Mutating a nanobody against a DUF3081 domain-containing protein

Target, a DUF3081 domain-containing protein: MKHTLLRIANELNELILHSDARIECQFARHNDETFTVYLLHFDDRYELCISHLSISTNYSDEEAQEIYEQMKRVIAGEELINE

Starting nanobody, numbered sequentially along the chain: QVQLVESGGGLVQAGDSLRLSCAASGRGFNNYLFAWFRQAPGKEREFVAAIIVEDSVTYYADSVRGRFTISKDNAKNTVNLRMNSLKSEDTAIYYCAARRVKLDEGEDPDAPRNYWGQGTQVTVSS

The two are predicted to dock like this:
């Protein structure tokens, strides 16, 4: 999962570079030795102007892929994060 | 399911520092994203900073990045905003807000997800 998450983080950063969406990608190591990729989306349509998605190294490949596909749609401006 | 009370506002000089606190009462402090907003007279309310409490993930508006720090204190169930190098442009009413991003066992999924405090005034004089 660590190699998959690193690939996802790199791909997200490349997509963000070519998007007009206000997005930040954060990659964090936690005390329990898990890693998490956060996608932070800033958009005034959210009540608090920000929402997020995350993928952690303790997720299944299936969960990670589903969230990654959602992250791509958000970066592309095709949808908001479901809150 | 949570009530928010801001404190720590006041009158300071440009260049000073100030610390705001947002006391959260209720359950599930770690299940929230907290945000600070501000509204100056005659202007729209604007985003300042946010924290995802469980993982301490933070995000800042460009106008405050490098000057302001959002943090949490799990023991006190508070979210804090340390404001350094204050400018007159930072004068505003500062609001704490929270969004539930995770449900605890037994929590009503239909309860409101967003909560707002009443605000605290920060005035920065030249």
């Amino acid at each position: 999962m660590k190699h998959t998450l690193l690939r996802i983080a790199n791909e997200l950063n490349e997509l963000i570079l070519h998007s007009d969406a206000r997005i930040e990608c954060q990659f964090a190591r936690h005390n329990d030795e898990t890693f998490t990729v956060y996608l932070l989306h800033f958009d005034d349509r959210y009540e608090l102007c920000i929402s997020h998605l995350s993928i952690s190294t303790n997720y299944s490949d299936e969960e990670a892929q589903e969230i990654y596909e959602q992250m791509k749609r958000v970066i592309a401006g095709e949808e908001l994060i479901n809150e | 399911q949570v009530q928010l009370v801001e404190s720590g506002g006041g009158l300071v000089q440009a260049g000073d520092s100030l610390r705001l606190s947002c006391a959260a009462s209720g359950r599930g402090f770690n299940n929230y994203l907290f945000a600070w907003f501000r509204q100056a007279p005659g202007k729209e309310r604007e985003f300042v900073a946010a924290i995802i409490v469980e993982d301490s993930v933070t995000y800042y508006a460009d106008s405050v990045r490098g000057r302001f720090t959002i943090s949490k204190d799990n023991a006190k169930n508070t979210v804090n905003l340390r404001m350094n190098s204050l400018k007159s442009e930072d004068t505003a009413i500062y609001y704490c807000a929270a969004r539930r991003v995770k449900l605890d066992e037994g929590e009503d999924p239909d309860a409101p997800r967003n909560y707002w405090g009443q605000g605290t005034q920060v005035t920065v004089s030249s």

All the structures and binding effects here came from computation, and none was measured.

Round 1. R113N was flagged as probably making no difference to affinity. In the starting design, our first template, Arg113 in the binder's CDR3 rested against the target's Glu83. The shorter asparagine hardly reached that glutamate, so this contact seemed dispensable. We kept the template as it was.

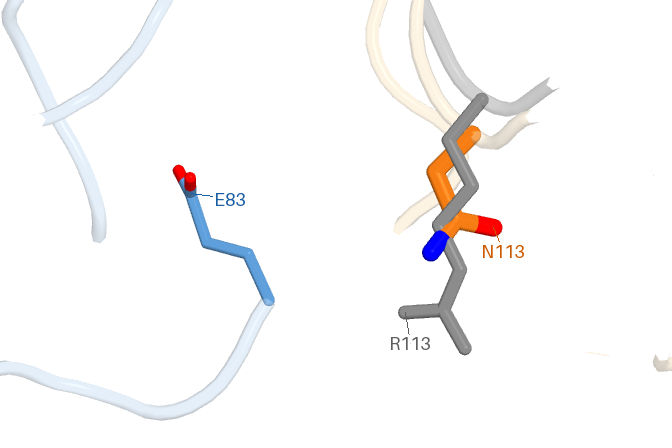
R113N near the target's Glu83, with the old side chain in gray, the new one in orange and the target in blue. These views use one predicted model apiece and draw its polar contacts as dashes; the discussion ignores those that don't recur across predictions.

Round 2. V57L, in the binder's CDR2, was predicted to disfavor binding. Val57 lay against Tyr38 and Leu40 on the target's strands. Leucine kept both contacts and reached Gln26, but the backbone hydrogen bond from the binder's Thr58 to Gln26 disappeared. Moving the branch point one carbon outward may have disturbed the local fit. Valine stayed.

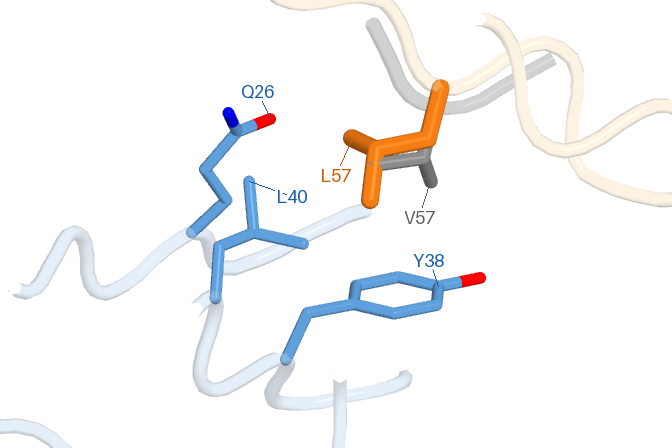
V57L with the target's Gln26, Tyr38 and Leu40.

Round 3. With N114Y in the binder, the modelled complex became more stable. Asn114, in CDR3, touched and hydrogen-bonded to the target's Glu47. Tyrosine gave up that bond but lay against both Glu47 and Leu48 and formed a hydrogen bond to Glu83. Its ring probably covered the greasy leucine while its hydroxyl served the acid. This design became the template.

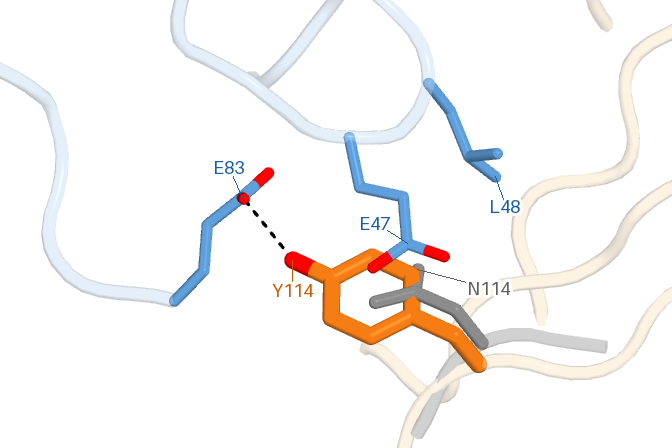
N114Y with the target's Glu47, Leu48 and Glu83.

Round 4. The I52A substitution sharply reduced predicted affinity. The binder's Ile52, in CDR2, leaned on the target's His52. With alanine there, the complex could not be placed reliably, so we had no new contacts to read. Cutting the side chain to a methyl group may have left a gap or removed support for the loop. We retained isoleucine.

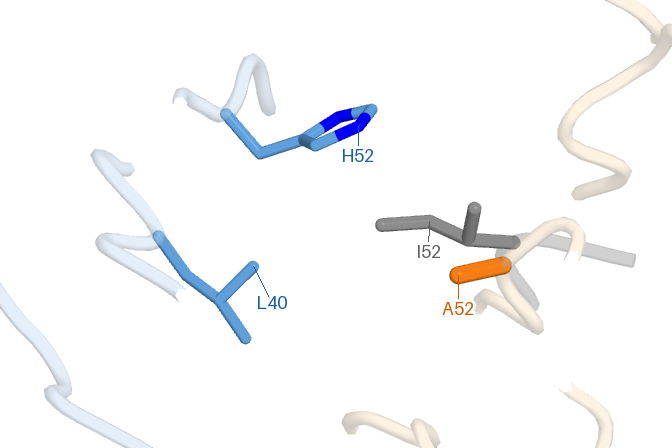
I52A with the target's Leu40 and His52.

Round 5. L33K placed the design far below the template in predicted binding. Leu33, in CDR1, made a hydrophobic contact with the target's Ile50. Lysine instead hydrogen-bonded to the Ile50 backbone and formed a salt bridge with Glu83. Meanwhile the binder's Asp55, Ala97 and Val101 lost their contacts with the target's His30, Leu48 and His52, respectively. The new polar bonds apparently could not pay for that lost packing, and we dropped the mutation.

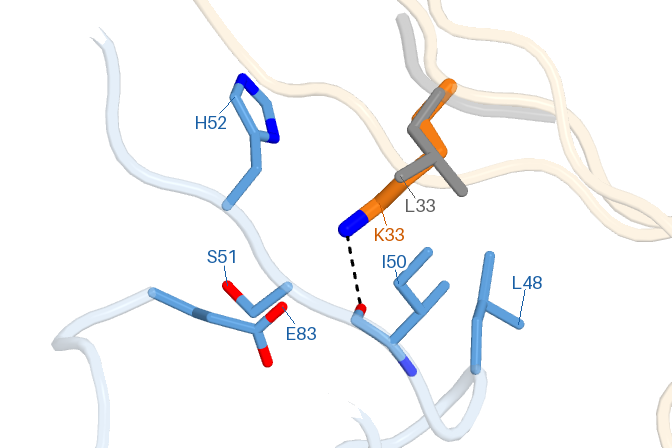
L33K with the target's Leu48, Ile50, Ser51, His52 and Glu83.

Round 6. In the calculations, V57M appeared to compromise binding severely. Where the binder's valine had touched the target's Tyr38 and Leu40, methionine touched Gln26 and Tyr38 and let go of Leu40. A long, flexible chain seemed a poor replacement for compact bulk near the backbone, even though it was still hydrophobic. The template was unchanged.

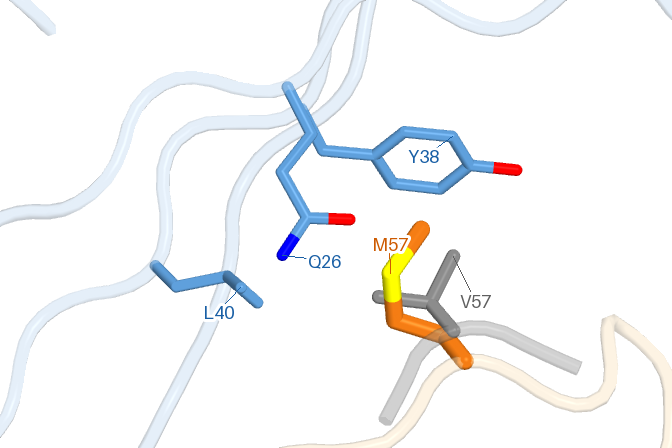
V57M with the target's Gln26, Tyr38 and Leu40.

Round 7. T58R came up as likely neutral for affinity. The binder's Thr58, in CDR2, hydrogen-bonded to the target's Gln26 through its backbone, and arginine did the same. Because the main chain made the bond, a very different side chain could presumably be tolerated. With nothing gained, threonine remained.

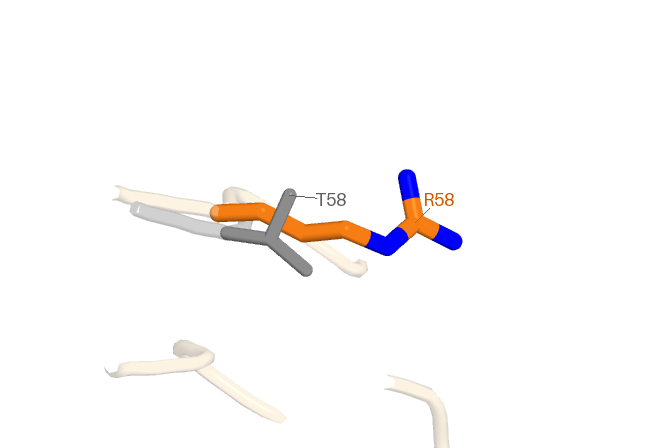
Close-up of T58R, with no target residue near enough to be drawn.

Round 8. R99Y, in the binder's CDR3, was computed to weigh heavily against binding. Arg99 lay along the target's Glu83 and formed a salt bridge with it. The tyrosine variant gave no trustworthy arrangement of the two proteins. Losing the positive charge was a plausible cause, although the rigid ring might also have fitted badly. We did not carry it forward.

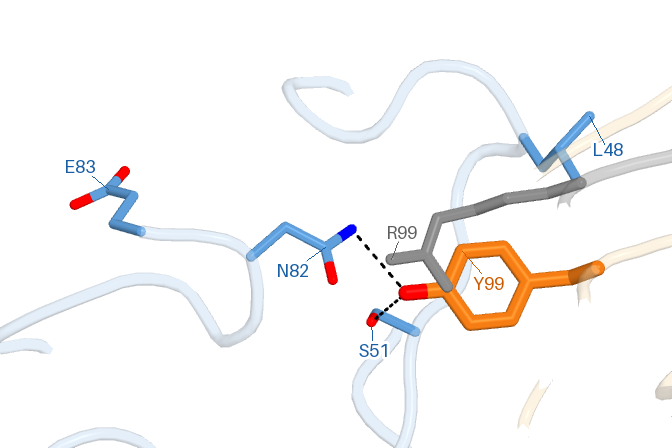
R99Y with the target's Leu48, Ser51, Asn82 and Glu83.

Round 9. Once the binder acquired V57T, the predicted complex was much less stable. Threonine has nearly the shape of valine, with a hydroxyl in place of one methyl group. Valine's contacts with the target's Tyr38 and Leu40 gave way to a model too uncertain to interpret. That suggested the site needed nonpolar character as well as shape, and Val57 stayed.

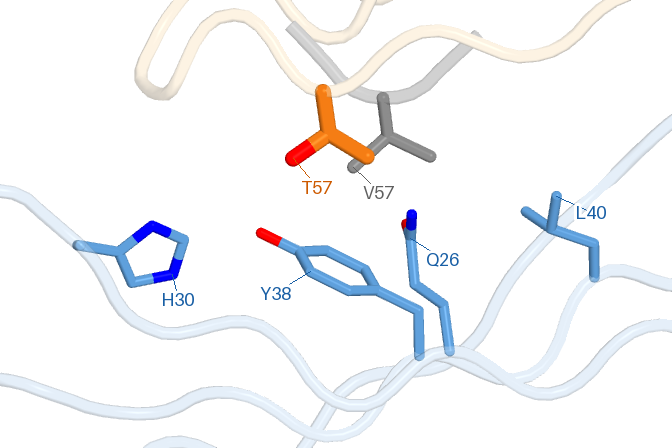
V57T with the target's Gln26, His30, Tyr38 and Leu40.

Round 10. The Y59F substitution lowered the expected affinity. The binder's Tyr59, in CDR2, sat against the target's Glu24, Phe42 and Ile50, and phenylalanine kept all three contacts. However, the binder's Phe47 came away from the target's Cys49, and its Val57 from Leu40. No hydrogen bond had been seen for the hydroxyl, so its role was unclear, though it may have helped seat the ring. We kept tyrosine.

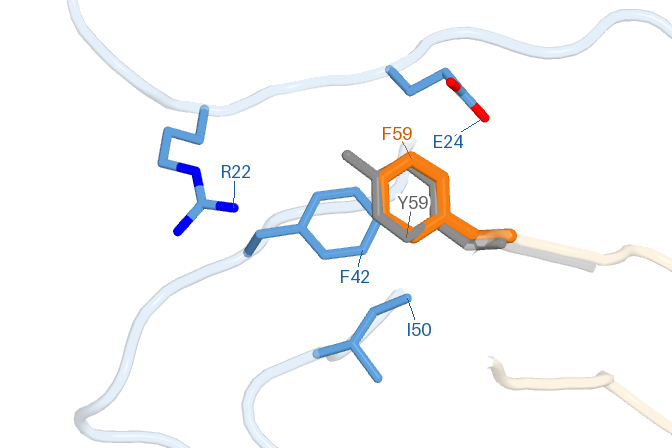
Y59F with the target's Arg22, Glu24, Phe42 and Ile50.

Round 11. Y114R ranked far beneath the template for predicted binding. Like the binder's tyrosine, arginine touched the target's Glu47 and Leu48, but it traded the hydrogen bond to Glu83 for one to the Glu47 backbone. In the binder's framework, Phe47 lost its contact with Cys49, and Trp116 its hydrogen bond to Glu47. Despite the nearby acids, no salt bridge formed, and the aromatic ring seemed the better fit. Tyr114 remained.

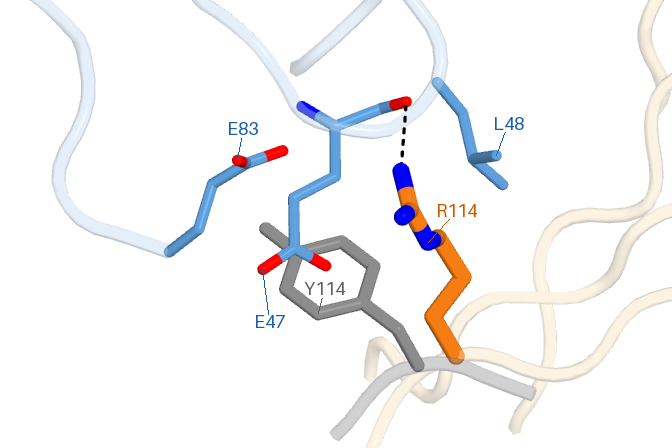
Y114R with the target's Glu47, Leu48 and Glu83.

Round 12. According to the modelling, Y59N appeared to weaken binding greatly. The binder's tyrosine had spanned the target's Glu24, Phe42 and Ile50. Asparagine hydrogen-bonded to Glu24 and still touched Phe42, but no longer reached Ile50. One polar bond was probably poor compensation for a ring covering hydrophobic surface, and we set the mutation aside.

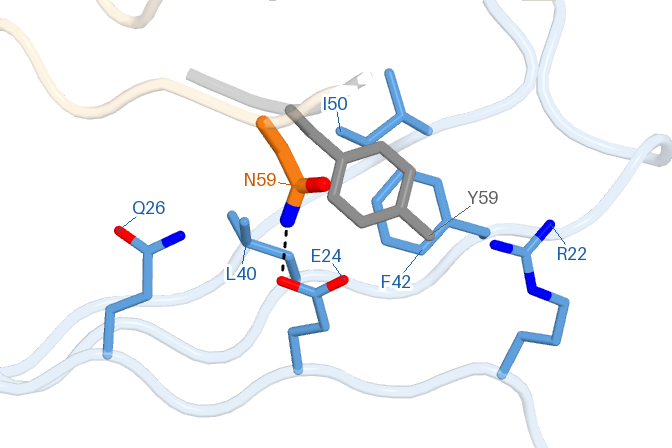
Y59N with the target's Arg22, Glu24, Gln26, Leu40, Phe42 and Ile50.

Round 13. R99K was marked as probably leaving affinity where it was. Lysine preserved the salt bridge that the binder's Arg99 had made with the target's Glu83. It lost arginine's packing against that residue and added a hydrogen bond to the Ile50 backbone. Beside the tyrosine result, this suggested that a positive charge on a flexible chain was what mattered. The template kept arginine.

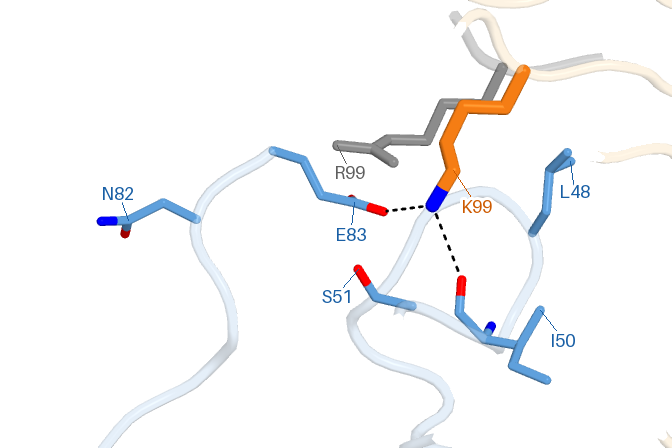
R99K with the target's Leu48, Ile50, Ser51, Asn82 and Glu83.

Round 14. R113Y, in the binder's CDR3, strongly disfavored binding in the prediction. Arg113 had touched the target's Glu83, and with tyrosine no dependable binding geometry emerged. Asparagine had been tolerated here, so losing the charge was an unlikely explanation on its own. The bulky ring may have been hard to accommodate, but we had no contacts to confirm that. Arginine stayed.

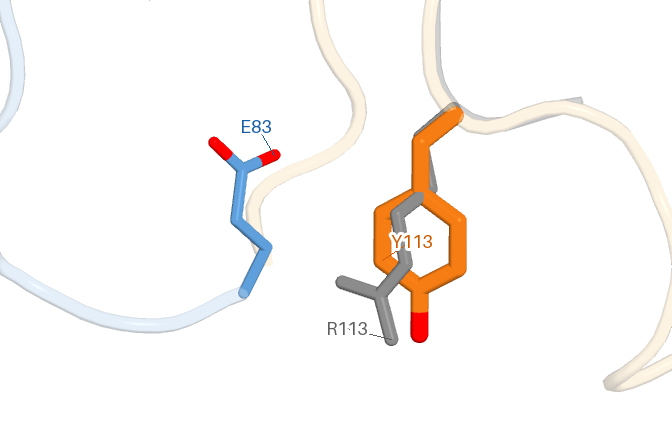
R113Y with the target's Glu83.

Round 15. Given Y59W, the complex was expected to be far less stable. Tryptophan touched the target's Leu40 and Ile50 but lost tyrosine's contacts with Glu24 and Phe42. The binder's Leu33, Phe47 and Val57 also parted from Ile50, Cys49 and Leu40, respectively. The larger ring system probably pushed neighboring parts of the interface out of place, and we left the template alone.

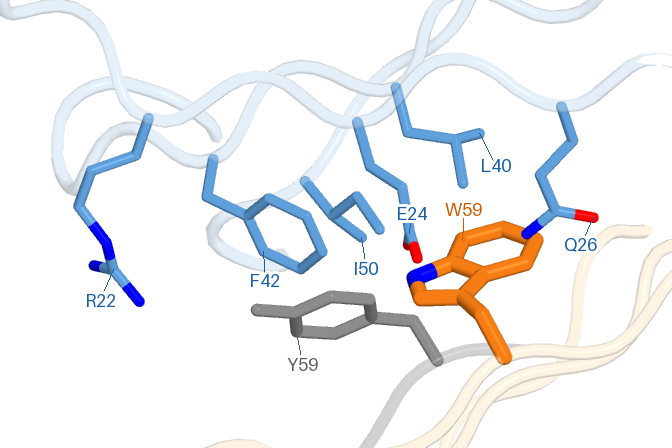
Y59W with the target's Arg22, Glu24, Gln26, Leu40, Phe42 and Ile50.

Round 16. The V57I substitution enhanced predicted affinity. Isoleucine kept valine's contacts with the target's Tyr38 and Leu40 and added Gln26, and the backbone hydrogen bond from the binder's Thr58 survived. The binder's Ile52 now also touched Tyr38, and its Asp55 reached Ala28. Unlike leucine and methionine, isoleucine branches at the beta carbon, as valine does, and unlike threonine it is nonpolar. That combination probably let it add bulk without spoiling the fit. This became the new template.

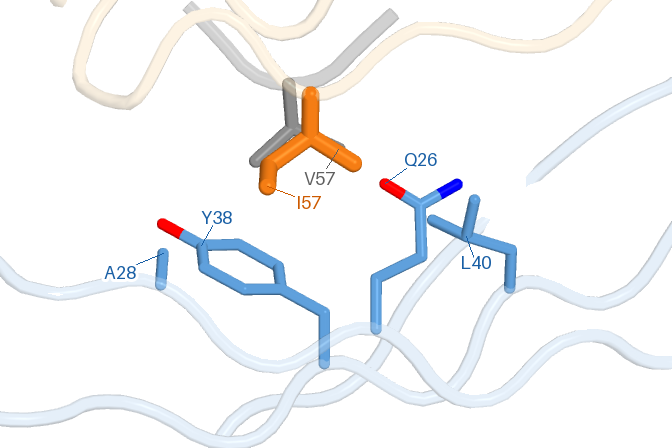
V57I with the target's Gln26, Ala28, Tyr38 and Leu40.

Round 17. R99Y, now on the template carrying Ile57, again fell far below it in computed binding. The binder's Arg99 had still been packed against the target's Glu83 and salt-bridged to it, and tyrosine once more left the complex without a credible placement. The improved CDR2 evidently could not make up for this change in CDR3, so we kept arginine.

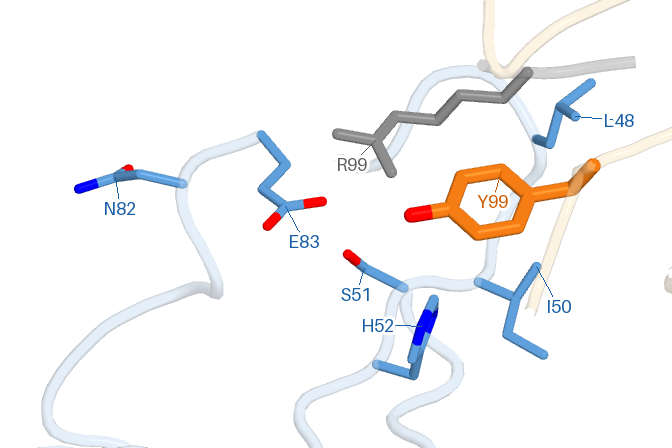
R99Y with the target's Leu48, Ile50, Ser51, His52, Asn82 and Glu83.

The best design overall carried V57I/N114Y. It was predicted to bind far better than the starting nanobody, and its interface was modelled with confidence.

Its sequence was: QVQLVESGGGLVQAGDSLRLSCAASGRGFNNYLFAWFRQAPGKEREFVAAIIVEDSITYYADSVRGRFTISKDNAKNTVNLRMNSLKSEDTAIYYCAARRVKLDEGEDPDAPRYYWGQGTQVTVSS

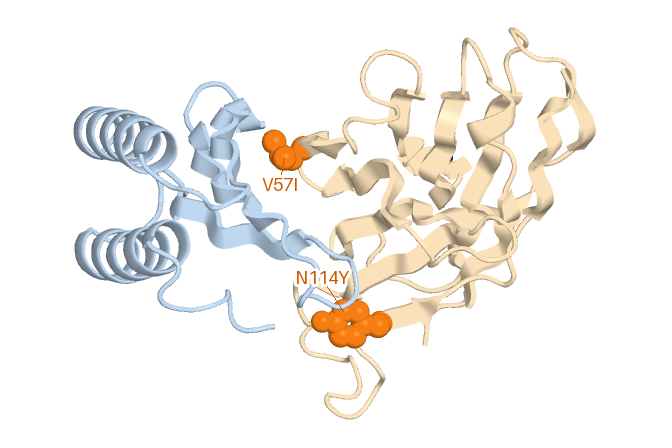
The whole final complex, with the target in pale blue, the binder in pale orange and the side chains changed by V57I/N114Y as orange spheres.

So what did this target want from a binder? Along its strands, the predictions favored closely fitted, largely hydrophobic side chains. At binder position 57, that meant a nonpolar, beta-branched residue against the target's Tyr38 and Leu40, with isoleucine ahead of valine. At 59, tyrosine beat every alternative tried, covering Glu24, Leu40, Phe42 and Ile50 in the final model. The predictions also favored keeping the binder's Leu33 on Ile50 and its Ile52 on Tyr38 and His52. The binder's Asp55 and framework residues Phe37, Phe47 and Trp116 made further contacts but were never varied.

At the target's loops, the predictions favored arginine or lysine at binder position 99 to pair with Glu83, and tyrosine at 114 to cover Glu47 and Leu48 while hydrogen-bonding to Glu83. Position 58, which bonded through its backbone, accepted arginine, and 113 accepted asparagine.

The predictions argued against positive charge at 33 or 114, tyrosine at 99 or 113, alanine at 52, and leucine, methionine or threonine at 57. More generally, they disfavored mutations that won a new hydrogen bond or salt bridge at the expense of the surrounding packing.